# Fitting a nanobody to an Anoxybacillus monooxygenase

The starting design is a nanobody that sits across helices and a neighbouring strand of its target, an antibiotic biosynthesis monooxygenase from Anoxybacillus.

Target sequence: MKTYRVCWNSFVEDGSVLQGRSLVYAHSPEEAIKQVITKKMKEYRLRPEWMRIESVLELQDLHESENGTDD

Starting design: ELQLVESGGGLVQAGGSLTVSCAASGRSISFFAMAWSRQAPGKERELVAGIDALDITNYADTVKGRFTISRDNAKNTLYLQMNSLKPEDTAMYYCAADRSVRARGLEEFEYWGQGTQVTVSG

Residues are numbered sequentially along each chain, not by an antibody scheme. In the binder's first recognition loop, CDR1, Phe31 rests against target Ile33, Ile53, Ser55 and Val56. CDR2 meets the target helix carrying Lys34 and Ile37, while CDR3 runs along target Pro48 to Arg52. All structures and all effects on binding here are computed, not measured.

Each design makes one substitution in the parent sequence, meaning the best so far.

## The strand and its neighbouring helix

Problem: What does R99P do in CDR3?

Solution: The design ranks about the same, so the parent sequence stays. Proline lies against target Arg52 as arginine did, although binder Ser100 loses contact with target Glu49. The long, positive side chain appears dispensable here.

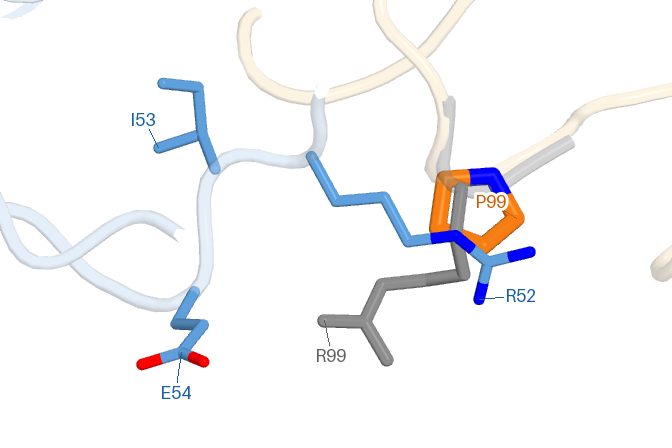
R99P, with the old side chain in gray, the new one in orange, and target Arg52, Ile53 and Glu54 in blue. Only one of the repeated predictions is pictured each time, with dashes for its possible hydrogen bonds; some don't hold up in repeat predictions, and the text doesn't count them.

Problem: How does S30L in CDR1 fare?

Solution: It ranks better and becomes the parent sequence. Serine only grazed target Glu30 and Ile33, whereas leucine settles against both and reaches Pro29. The longer, nonpolar side chain probably buries helix surface that serine left open.

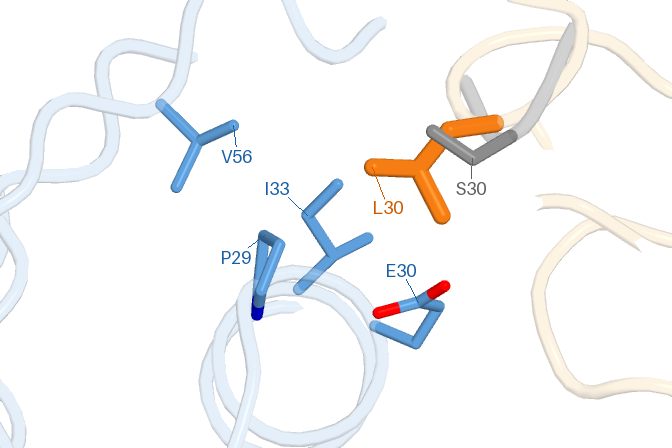
S30L beside target Pro29, Glu30, Ile33 and Val56.

Problem: What follows from L54G in CDR2?

Solution: It is predicted to diminish binding. Leucine covered target Lys34 and Ile37, which glycine hardly reaches. Elsewhere, binder Phe31 gains target Glu54, but binder Leu30 leaves target Pro29 and binder Ser100 loses its hydrogen bond to target Glu49. Lost nonpolar packing is the likely cost, and Leu54 stays.

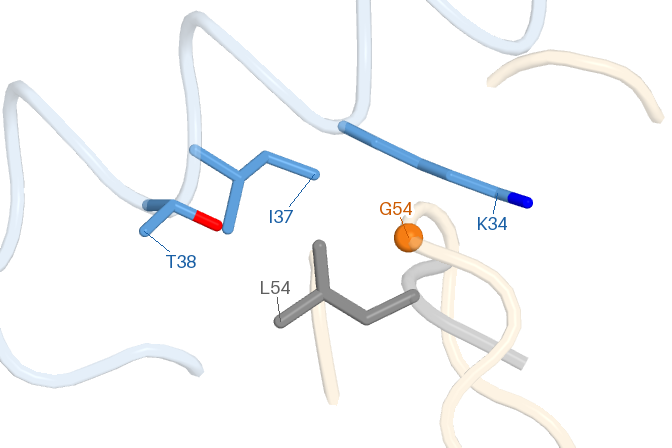
L54G beside target Lys34, Ile37 and Thr38.

Problem: R99D reverses a charge in CDR3. How does it rank?

Solution: It ranks worse and is dropped. In this parent sequence, arginine forms a salt bridge with target Glu54 and a hydrogen bond to the backbone of target Ile53, despite lying near the target's positive Arg52. Aspartate keeps only the Arg52 contact. Since proline was tolerated, a negative charge near Glu54 may matter more than the lost bonds.

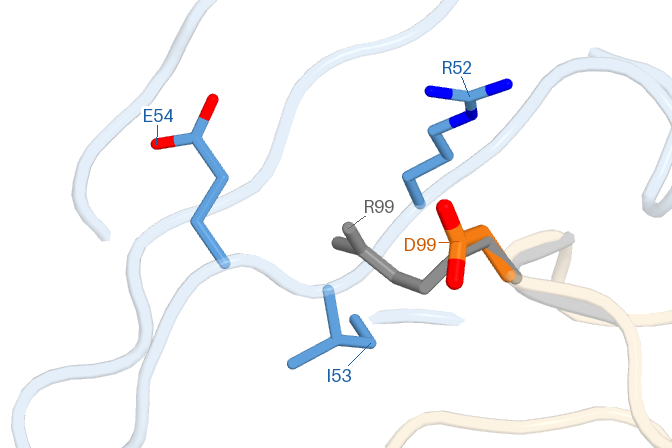
R99D beside target Arg52, Ile53 and Glu54.

Problem: What happens with A53W in CDR2?

Solution: The design ranks far worse and is set aside. Alanine just brushed target Lys34 and Ile37. With tryptophan the nanobody cannot be placed reliably, so there are no new contacts to read. The rigid double ring may be too large for the space.

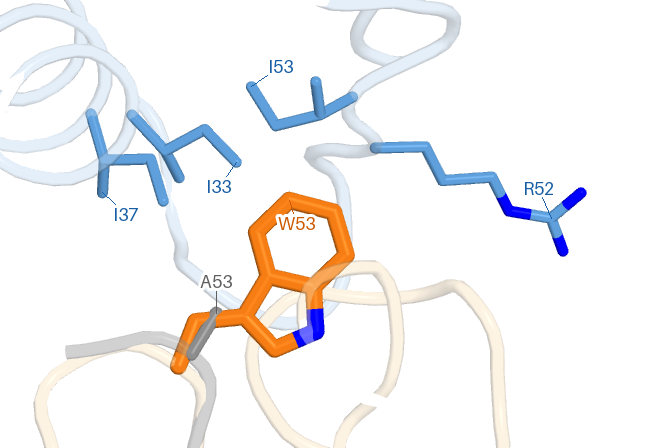
A53W with target Ile33, Ile37, Arg52 and Ile53.

## Along CDR3

Problem: What is the effect of S100E?

Solution: This is a far poorer predicted binder, so serine remains. Serine touched target Glu49 and hydrogen-bonded to its backbone, while the glutamate design has no dependable bound arrangement. Repulsion between the two acidic side chains is a plausible cause.

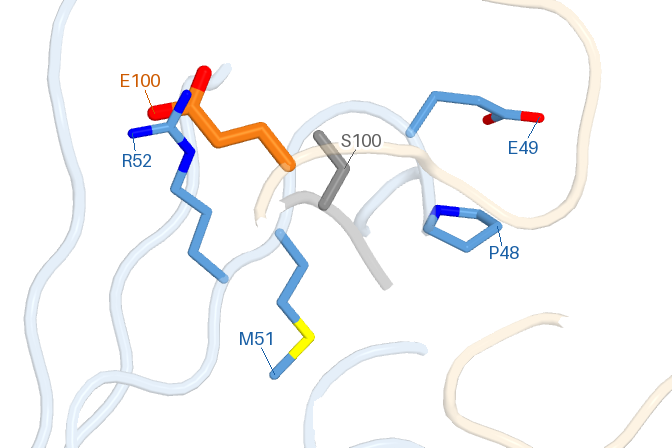
S100E laid onto the earlier design's pose, with target Pro48, Glu49, Met51 and Arg52.

Problem: Does E110N, further along CDR3, alter the ranking?

Solution: The rank is essentially unchanged, and the substitution is not kept. Neither side chain makes lasting contact with the target. Binder Ser100 loses its hydrogen bond to target Glu49 without evident cost.

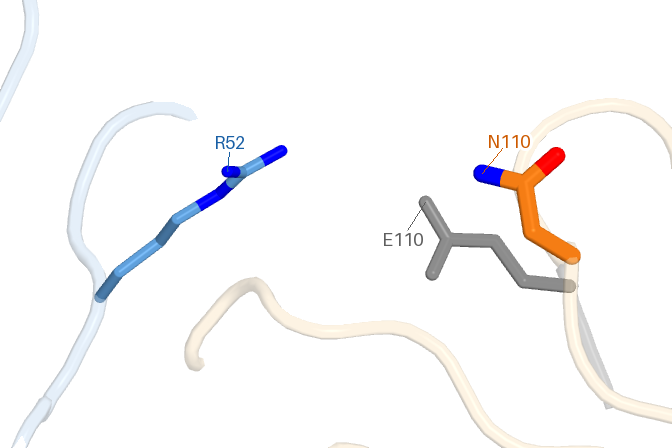
E110N with target Arg52.

Problem: S100A removes a hydroxyl group. What results?

Solution: It ranks about level with the parent sequence, which stands. Alanine still touches target Glu49 but cannot make serine's hydrogen bond to its backbone, suggesting that this bond contributes little.

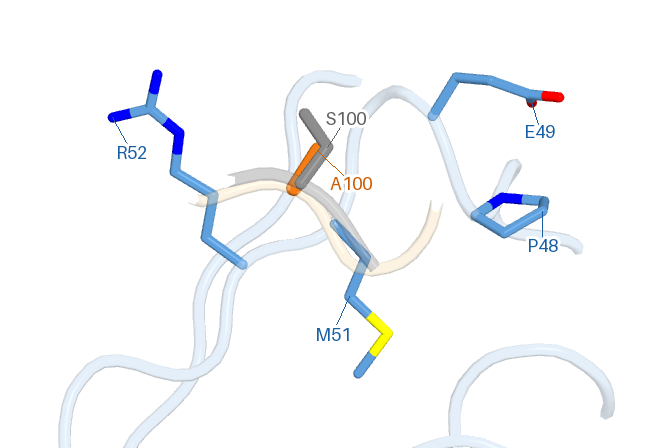
S100A beside target Pro48, Glu49, Met51 and Arg52.

## The nonpolar surface under CDR1 and CDR3

Problem: How does F31R in CDR1 compare?

Solution: It is predicted to diminish binding sharply and is discarded. Phenylalanine lay on target Ile33, Ile53, Ser55 and Val56, but with arginine no trustworthy complex emerges. This largely nonpolar patch probably offers little to compensate for burying a charge.

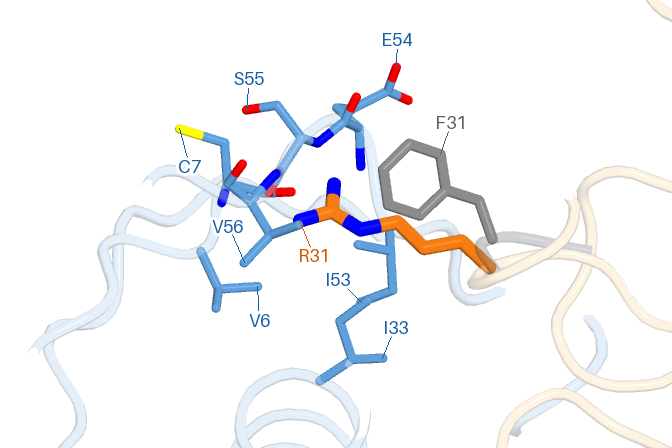
F31R laid onto the earlier design's pose, with target residues including Ile33, Ile53, Ser55 and Val56.

Problem: What does F31L do at the same position?

Solution: It gives a better predicted binder and is carried forward. Of the ring's target partners, leucine retains only Ile53, so the contacts do not explain the gain. A smaller, more flexible nonpolar side chain may simply fit more easily.

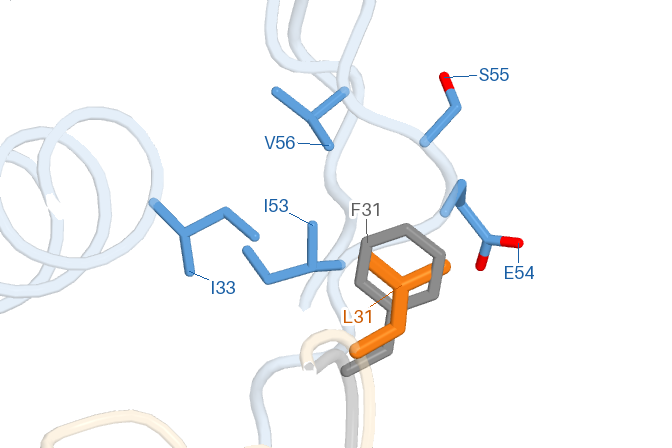
F31L beside target Ile33, Ile53, Ser55 and Val56.

Problem: Where does V101L in CDR3 rank?

Solution: It ranks far worse, and valine stays. Both residues press against target Ile37, Pro48 and Met51 and form backbone hydrogen bonds with the latter two. These unchanged contacts leave the drop unexplained, though the longer leucine may strain a snug site.

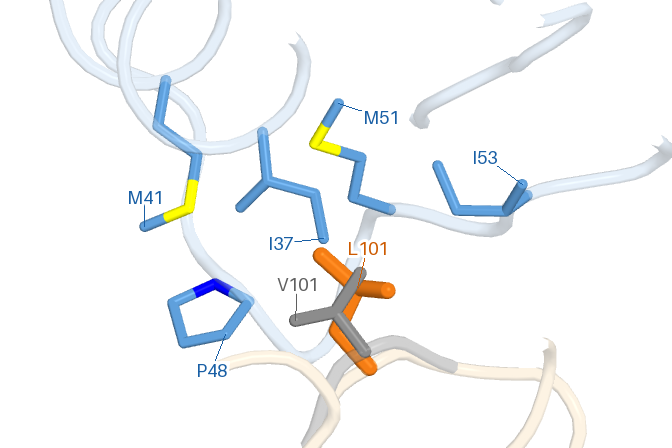
V101L beside target Ile37, Met41, Pro48 and Met51.

Problem: What comes of L30D in CDR1?

Solution: The design is a far poorer predicted binder and is dropped. Leucine rested on target Pro29 and Ile33, whereas aspartate leaves the nanobody's placement uncertain. A short, charged group presumably suits these nonpolar residues badly, consistent with leucine's advantage over serine.

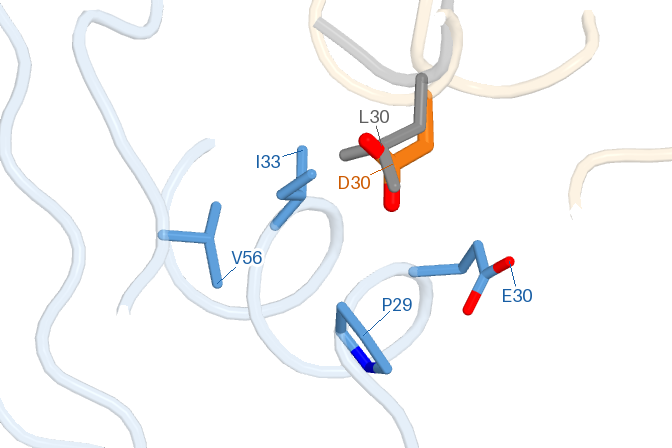
L30D with target Pro29, Glu30, Ile33 and Val56.

## Target Pro48 to Ile53 and the loops facing them

Problem: How does S100I in CDR3 fare?

Solution: It ranks worse and is not kept. Isoleucine touches target Glu49 as serine did, but binder Val101 loses its backbone hydrogen bond to target Pro48, binder Arg99 leaves target Arg52, and binder Leu31 shifts from target Ile53 to Ser55. Branching close to the backbone may disturb how the loop sits.

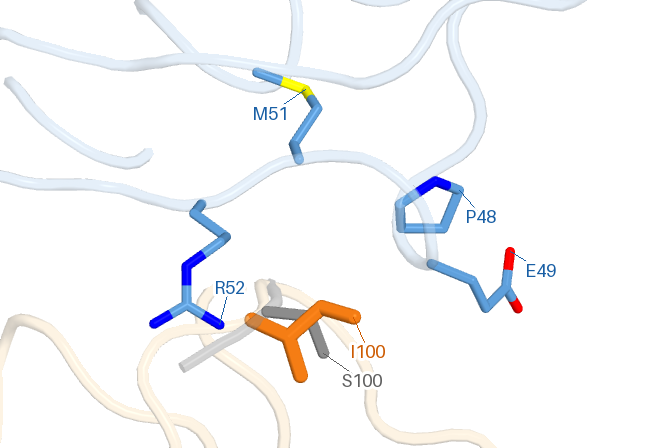
S100I beside target Pro48, Glu49, Met51 and Arg52.

Problem: What does V101I do one residue along?

Solution: It is predicted to diminish binding, so valine again stays. Isoleucine preserves the packing against target Ile37, Pro48 and Met51 and the backbone hydrogen bond to Met51, but loses the one to Pro48. Together with V101L, this suggests little room for an extra carbon.

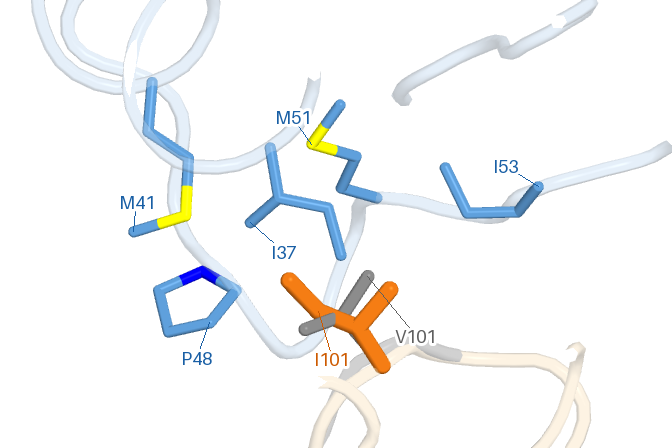
V101I beside target Ile37, Met41, Pro48 and Met51.

Problem: What is the effect of R102N in CDR3?

Solution: The design ranks far worse, and arginine is retained. Asparagine still touches target Pro48, but the backbone hydrogen bond to it disappears. Arginine may favor a loop shape that allows this bond, although that loss may not explain so large a drop.

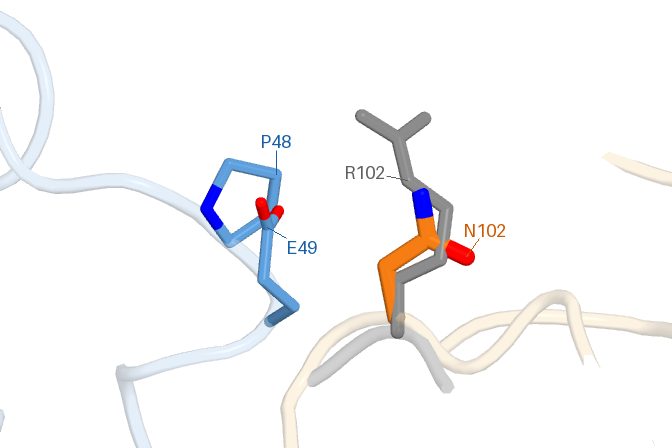
R102N beside target Pro48 and Glu49.

Problem: S100F puts an aromatic ring in CDR3. How does it rank?

Solution: Predicted binding holds about steady, and the parent sequence keeps serine. Besides serine's partner, target Glu49, the ring reaches target Phe11, Trp50 and Arg52. Binder Arg102 also gains Glu49, while binder Val101 loses its backbone hydrogen bond to target Pro48. The gains and the loss may cancel, and bulk alone cannot explain isoleucine's result here.

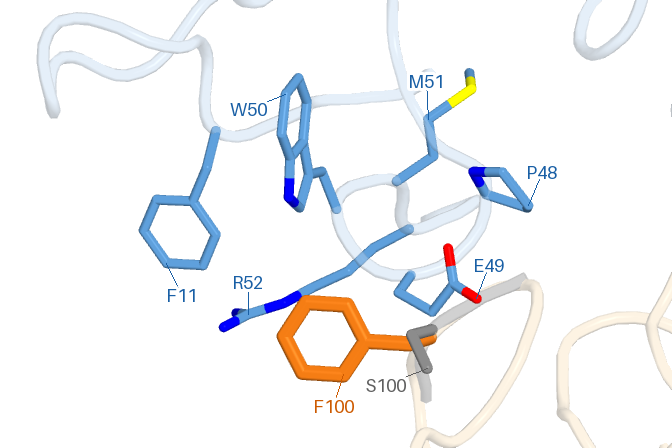
S100F beside target Phe11, Glu49, Trp50 and Arg52.

Problem: What does R99D do now that the parent sequence carries Leu31?

Solution: It again ranks worse and is dropped. Both arginine and aspartate touch target Arg52, and binder Leu31 gains target Ser55, so the contacts offer no clear reason. An unfavorable negative charge remains a reasonable inference.

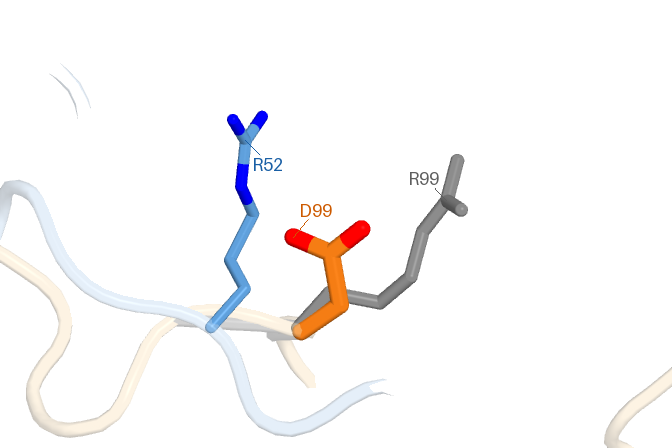
R99D beside target Arg52.

Problem: What happens with A53L in CDR2?

Solution: It is predicted to boost binding and is kept. Where alanine only skimmed target Lys34 and Ile37, leucine nestles against target Ile33, Ile37 and Ile53, and binder Leu31 now reaches Ile33 too. Leucine seems to fill a nonpolar gap that cannot accommodate tryptophan.

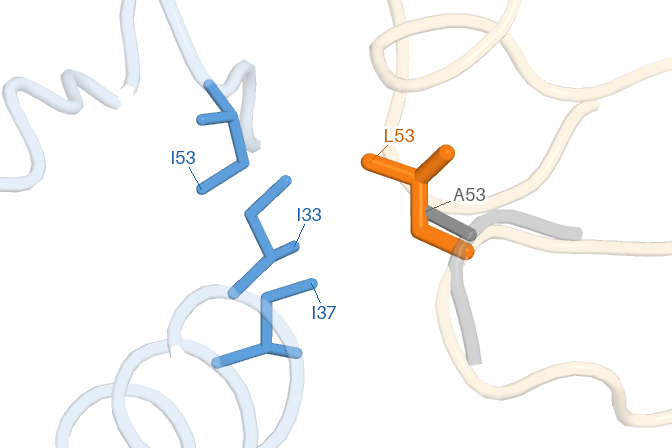
A53L beside target Ile33, Ile37 and Ile53.

## The whole interface

The best design is S30L+F31L+A53L. It ranks far better than the start, and its interface is predicted with confidence.

Final design: ELQLVESGGGLVQAGGSLTVSCAASGRSILLFAMAWSRQAPGKERELVAGIDLLDITNYADTVKGRFTISRDNAKNTLYLQMNSLKPEDTAMYYCAADRSVRARGLEEFEYWGQGTQVTVSG

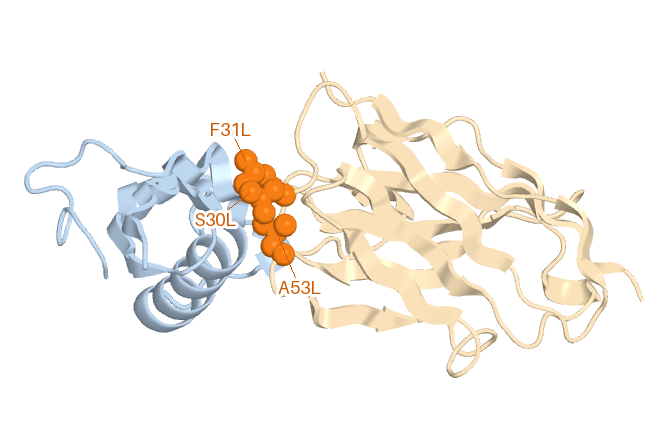
The final complex, with the target in pale blue, the binder in pale orange and the S30L+F31L+A53L side chains as orange spheres.

The predictions favor medium-sized nonpolar side chains over target Ile33, Ile37, Ile53 and their neighbours, supplied by leucines at binder positions 30, 31, 53 and 54. In CDR3 they favor Val101, whose backbone bonds to target Pro48 and Met51, and Arg102, whose backbone bonds to Pro48. Binder Asp55 and Arg99 add salt bridges to target Lys34 and Glu54, respectively, although the first is untested and proline can stand in for the second. Binder position 100 accepts serine, alanine or phenylalanine about equally.

On the binder, the predictions argue against aspartate at 30 or arginine at 31, acidic residues at 99 or 100, isoleucine at 100, tryptophan at 53, glycine at 54, larger replacements for Val101, and asparagine at 102. This target appears to reward a close nonpolar fit and well-placed CDR3 backbone bonds more than extra contacts alone.